Q: What surface does the binder cover on this target, a RusA family crossover junction endodeoxyribonuclease from Mycobacteriales?

Target sequence: MAAFAAMAGRPIFTGAIDVTLNFVLPRPKSTPKTRTPAATKRPDLDKLERACLDALTNVVFGDDSQVISLTGYKRIAQIGETAGVHIQIEADA

Starting binder: RERLEITIAIEYIEEDGVAVYIITIDFPDIDADDDTLLGRRTIRARVEADDAEDAFFAAMAVIKNVGKGEPPGFEVEDDEGNAKVEILSVEDQ

Computed backbone of the complex, before any changes:
Amino acid sequence: MAAFAAMAGRPIFTGAIDVTLNFVLPRPKSTPKTRTPAATKRPDLDKLERACLDALTNVVFGDDSQVISLTGYKRIAQIGETAGVHIQIEADA
Amino acid sequence: RERLEITIAIEYIEEDGVAVYIITIDFPDIDADDDTLLGRRTIRARVEADDAEDAFFAAMAVIKNVGKGEPPGFEVEDDEGNAKVEILSVEDQ
Repeated sequence: MAAFAAMAGRPIFTGAIDVTLNFVLPRPKSTPKTRTPAATKRPDLDKLERACLDALTNVVFGDDSQVISLTGYKRIAQIGETAGVHIQIEADA
Repeated sequence: RERLEITIAIEYIEEDGVAVYIITIDFPDIDADDDTLLGRRTIRARVEADDAEDAFFAAMAVIKNVGKGEPPGFEVEDDEGNAKVEILSVEDQ
């Protein structure tokens, strides 16, 4: 039994949702070894957010119009930190 | 309030001059009928992509394809980038 297959058949959230997205980008090779600069180059934050919401549609929620609060962050990974994405979705029951 | 968290880890490796990203997606496995938390599901994928931007978009594509059962692999080719994706494993915990 697959949760995503189950989510695709019945989205978990049917009402208003708050979404928080944290994008942690891999360090480019040119990045200083002693500090972490701001993530001021591609990919653009809004494109990452759009792709993420599109991927979650019909998996976690049925329509992205349900998203009433979207908070997105983009940063370069700290030394030793694994790059990735952290997705948090909250709703009133 | 109800909360759902999805985490995606994206690890860069280099294989024989080819940029490869190992993507690990960890999400709750929720019963479709009664929303009971059954555990966590982990999907691992191998992505060949030209850069980190394409790899992040490929990770979103993995989420979109997670409910298709047992996909052997797929290629992402659209306005958002190009990547080759191979699903390595789907594990329930």

A: The binder's first strand pairs with the target's strand around V85, I87 and I89. Its helix lies against the target's helix near A51 and A55, and its second strand meets the target's N-terminal region. All structures and binding effects here are computed predictions, not experimental measurements.

Q: What do the binder mutations R1L and E5L do?

A: Predicted binding is unchanged. The binder's terminal R1 forms salt bridges with target D18, E90 and D92, whereas leucine rests against target I12. On the first strand, L5 makes firmer contact with target Q88 than glutamate does. The salt bridges appear dispensable.

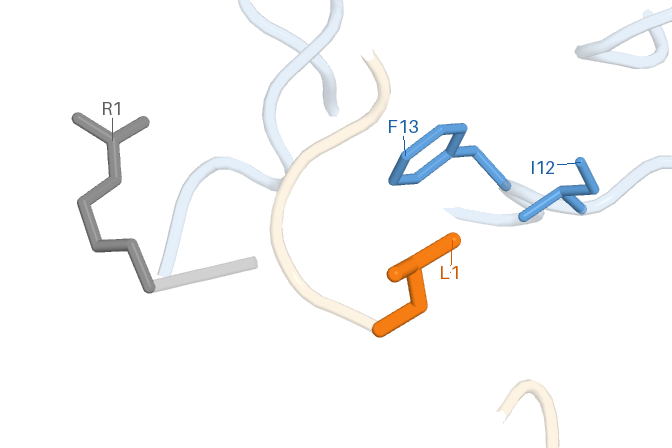
R1L near target I12 and F13, with the old binder overlaid on the new pose, the old side chain gray, the new one orange and target residues blue. In every panel, a dashed line is a polar contact in that particular model; only those that persist from model to model count as bonds in the text.

Q: How do R3Y and L4F fare on the first strand?

A: They come out level with the parent in the prediction. Tyrosine trades a salt bridge with target E90 for a hydrogen bond to target Q88. Phenylalanine keeps leucine's contact with target F13 and adds M7, V60 and I89. The binder shifts, and the wider hydrophobic contact brings no net benefit.

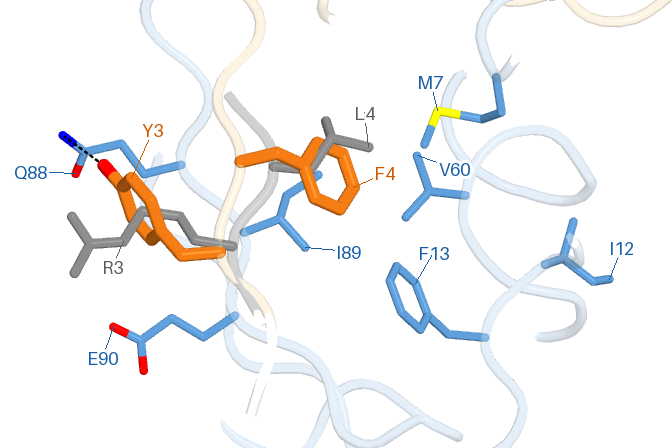
R3Y and L4F with target M7, F13, V60, Q88, I89 and E90.

Q: What about A9M and V66K?

A: No change in binding is predicted. Methionine on the first strand reaches target T82, which alanine only grazes, and lysine on the helix meets target V59, where valine has no lasting contact. The pose moves and binder F56 loses target L25 and P26, possibly offsetting the additions.

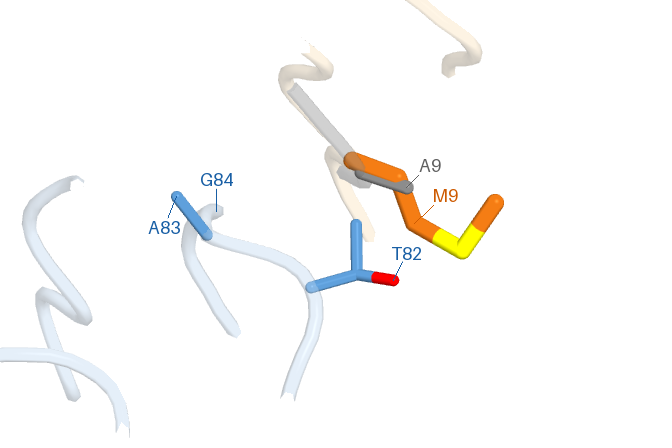
A9M beside target T82, A83 and G84.

Q: And R1H with L4I?

A: Predicted binding stays the same. Histidine gives up the arginine's salt bridges without settling anywhere else. Isoleucine keeps the backbone hydrogen bonding to target I89 and touches V60 as well as F13, so this hydrophobic patch seems to accept different shapes.

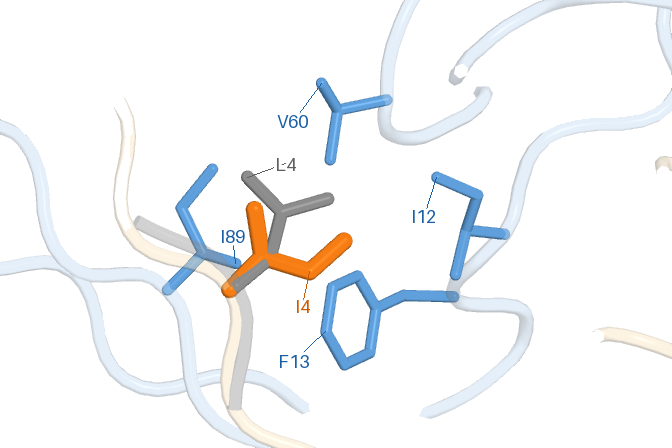
L4I among target I12, F13, V60 and I89.

Q: What happens when L4F is paired with A32P?

A: The pair is expected neither to help nor to hurt. Phenylalanine again contacts target F13 and I89. In a binder loop, proline loses alanine's backbone hydrogen bond to target R10 but lies against P11, I12 and F13, perhaps an even exchange.

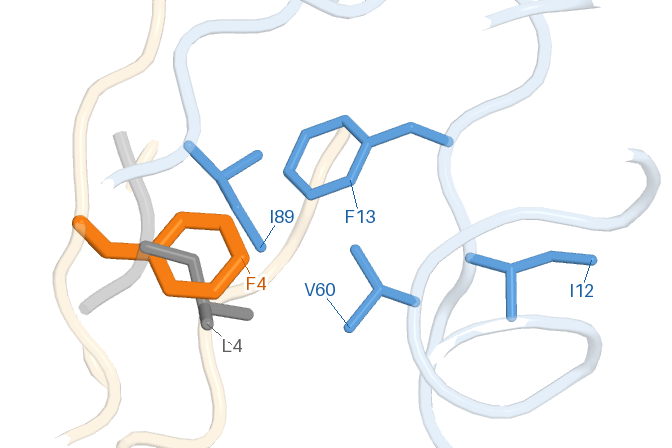
L4F with target I12, F13, V60 and I89.

Q: What does the trial of I6L and D31T show?

A: Predicted binding is unchanged. Like isoleucine, leucine pairs with the backbone of target I87 and leans on that residue, as suits a swap between similar hydrophobic side chains. On the second strand, threonine loses only the aspartate's faint contact with target R10.

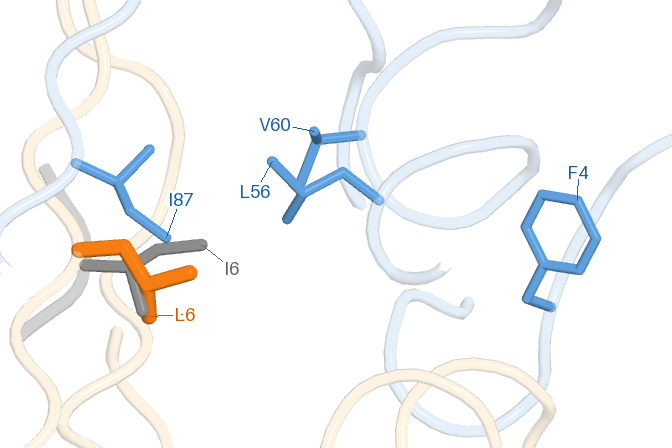
I6L near target F4, L56, V60 and I87.

Q: How about R1Y and D92K?

A: The prediction puts them on a par with the parent. Tyrosine merely brushes target I12 and F13, again abandoning the salt bridges. Binder D92, on the last strand, hardly reaches target M1, and lysine has no stable partner, so the charge reversal happens largely outside the interface.

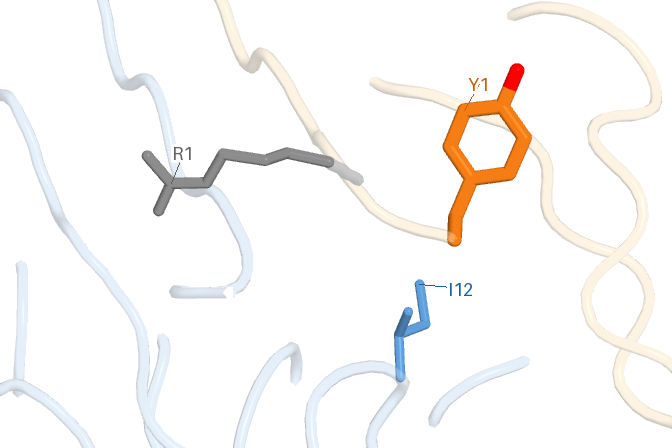
R1Y near target I12, with the old binder overlaid on the new pose.

Q: What follows from I30M and R41Q?

A: There is no predicted gain or loss. On the second strand, methionine loosens isoleucine's contact with target I12. On the third, glutamine drops arginine's marginal contact with target A3. Neither contact seems to contribute much in this parent.

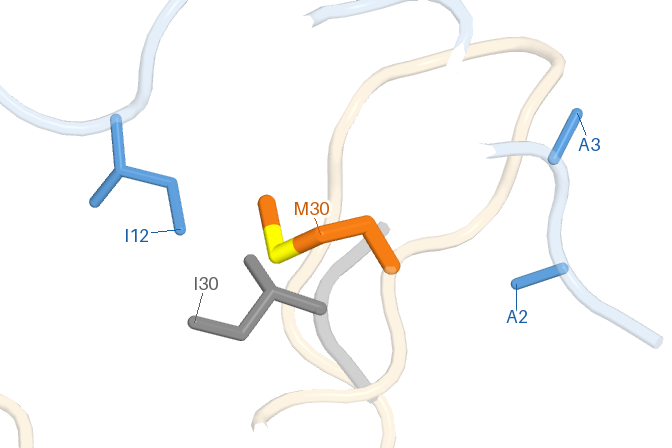
I30M beside target A2, A3 and I12.

Q: What is the effect of L4H and A32E?

A: Predicted binding is reduced. Histidine retains the contact with target F13 and the backbone pairing with I89, and glutamate retains the backbone hydrogen bond to target R10, so lost contacts do not explain it. Polar histidine may suit the hydrophobic patch less than leucine, isoleucine or phenylalanine, but the new charge at binder position 32 could also be responsible. The parent is kept.

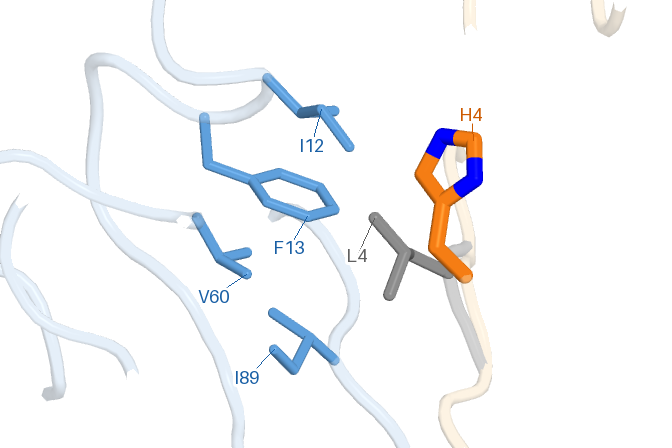
L4H among target I12, F13, V60 and I89.

Q: How do the charge reversals E2R and K64E compare with the parent?

A: They leave predicted binding where it is. Arginine keeps the first strand's backbone pairing with target A91, while resting on F13 instead of A93. On the helix, glutamate touches target A55 just as lysine does. These contacts need no particular charge, which may explain the tolerance.

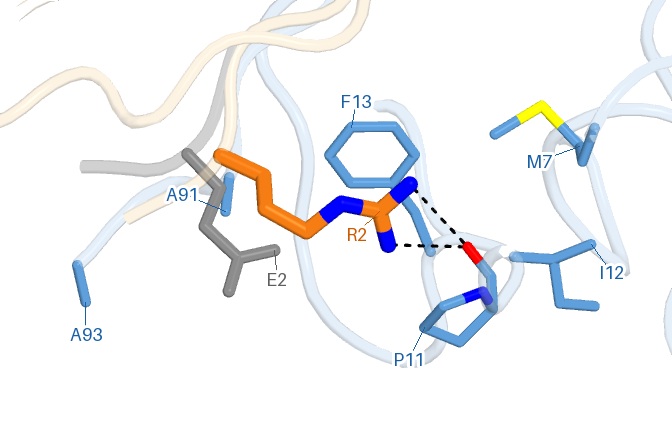
E2R with target M7, P11, F13, A91 and A93.

Q: And E53T with G67F, both on the helix?

A: Together they are neutral in the prediction. Threonine preserves glutamate's contact with target P43. Glycine scarcely meets target F4 and A5, while phenylalanine reaches M7 and V59. Binder I63 loses target A55, however, which may cancel the added hydrophobic contact.

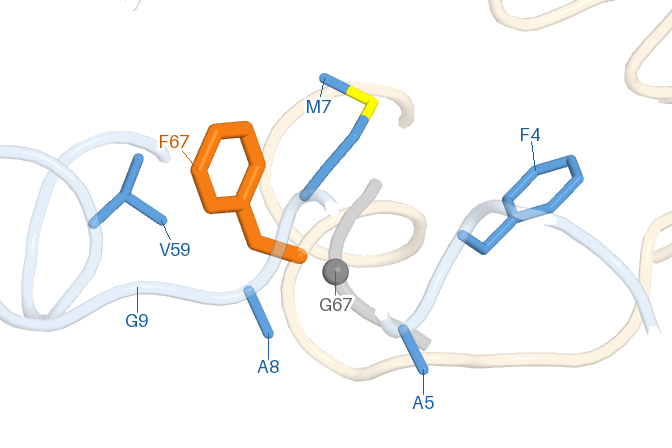
G67F near target F4, A5, M7 and V59.

Q: What do E5K and D29P do?

A: Predicted binding holds steady. Lysine lies against target Q88, which glutamate only skims. Proline removes the second strand's hydrogen bond from binder D29 to the backbone of target A3, so that bond does not appear essential.

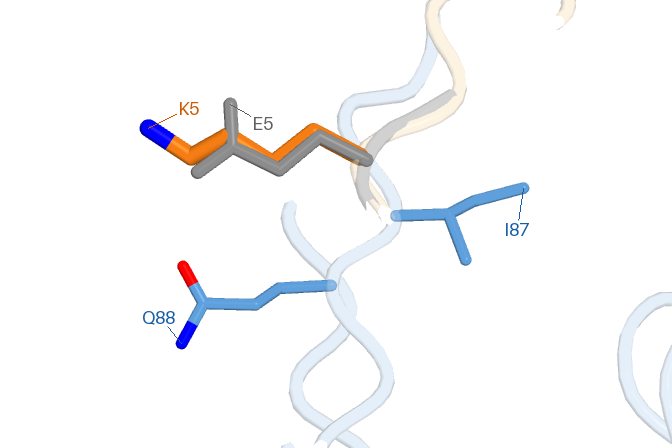
E5K beside target I87 and Q88.

Q: What about F57Y and V66I?

A: These helix mutations are predicted to strengthen binding, and both enter the new parent. Tyrosine keeps phenylalanine's contacts with target K47 and A51. Isoleucine, one carbon larger than valine, reaches target F4, where valine has no consistent partner. Binder E11 also gains target T82 and binder M60 gains target A55, while binder F56 loses target P26. Better hydrophobic packing is a plausible cause, though neither mutation is tested alone.

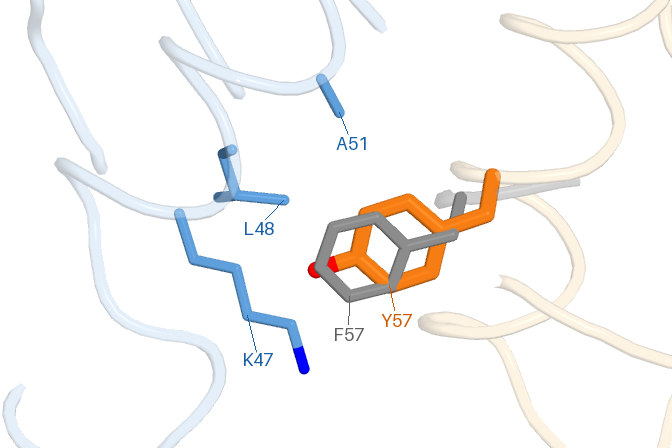
F57Y with target K47, L48 and A51.

Q: How do I8V and P28A fare?

A: They come out ahead in the prediction and are both carried forward. Valine, which favors strands, keeps isoleucine's backbone pairing and packing with target V85. On the second strand, alanine loses proline's slight touch on target M7. The pose shifts, and neighboring binder D29 forms a salt bridge with target R10, while binder R3 and E5 lose polar bonds to target Q88, E90 and H86. The smaller residues may let the binder settle differently, but their separate roles are unknown.

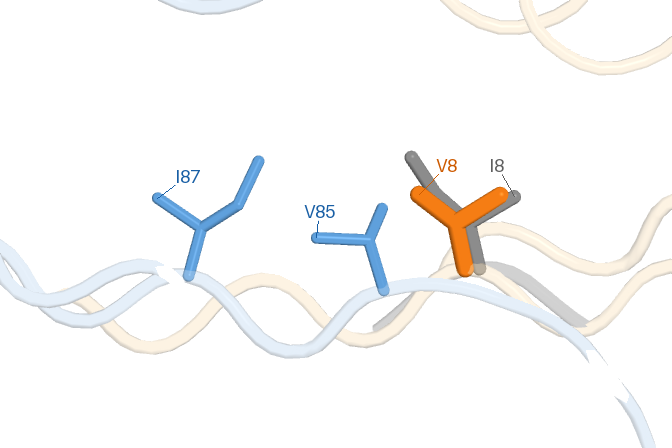
I8V beside target V85 and I87.

Q: What comes of E5N and D29I?

A: Predicted binding matches the parent's. Asparagine leaves target H86 and only grazes I87 and Q88. Isoleucine replaces the salt bridge to target R10 with packing against M7, A8 and R10. Binder R3 regains its salt bridge with target E90, while binder E2 loses its pairing with target A91. The exchanges seem to balance.

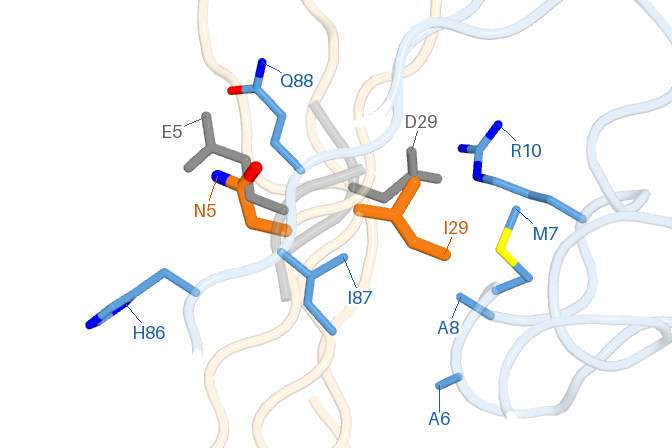
D29I and E5N with target M7, A8, R10, H86, I87 and Q88.

Q: And E5N with A32P?

A: Predicted binding is unchanged, so the parent stays. Asparagine again leaves target H86, and binder R3 again bridges to target E90. The loop residue at binder position 32 is now only weakly in touch with target E90, whether alanine or proline, so it probably has little influence.

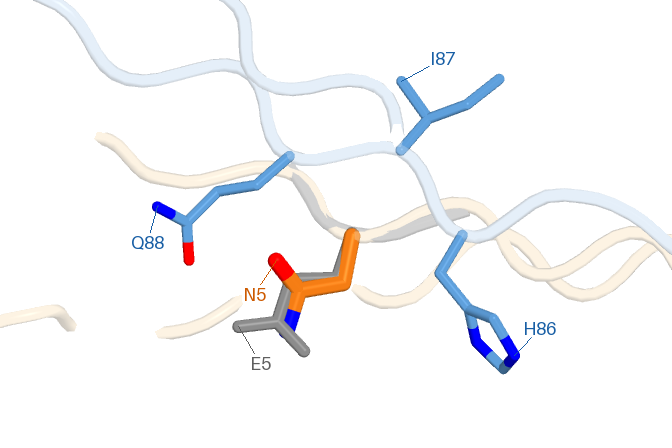
E5N near target H86, I87 and Q88.

Q: Which design is best overall?

A: The one carrying I8V, P28A, F57Y and V66I. Its predicted binding is improved over the start, and its interface is modelled with confidence.

Final binder: RERLEITVAIEYIEEDGVAVYIITIDFADIDADDDTLLGRRTIRARVEADDAEDAFYAAMAVIKNIGKGEPPGFEVEDDEGNAKVEILSVEDQ

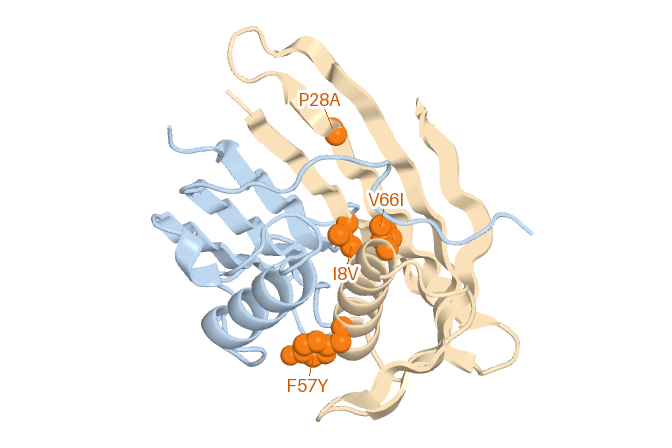
The final complex, with the target pale blue, the binder pale orange and side chains that differ from the start as orange spheres.

Q: What does this target want from a binder?

A: The predictions favor a strand whose backbone pairs, at binder positions 2, 4, 6, 8 and 10, with target A91, I89, I87, V85 and A83. Hydrophobic side chains suit its middle: leucine, isoleucine or phenylalanine at 4, isoleucine or leucine at 6, and valine at 8, favored together with alanine at 28.

They also favor a hydrophobic helix face. Binder F56, Y57, M60 and I63 cover target F23, L48, A51, C52 and A55, and binder I66 meets target F4 and M7. Binder position 29 can meet target R10 with either aspartate or isoleucine, and positions 1 and 5 tolerate varied chemistry.

The combination to avoid is histidine at binder position 4 with glutamate at 32. Extra bulk or extra contacts at the rim do not by themselves assure a predicted gain.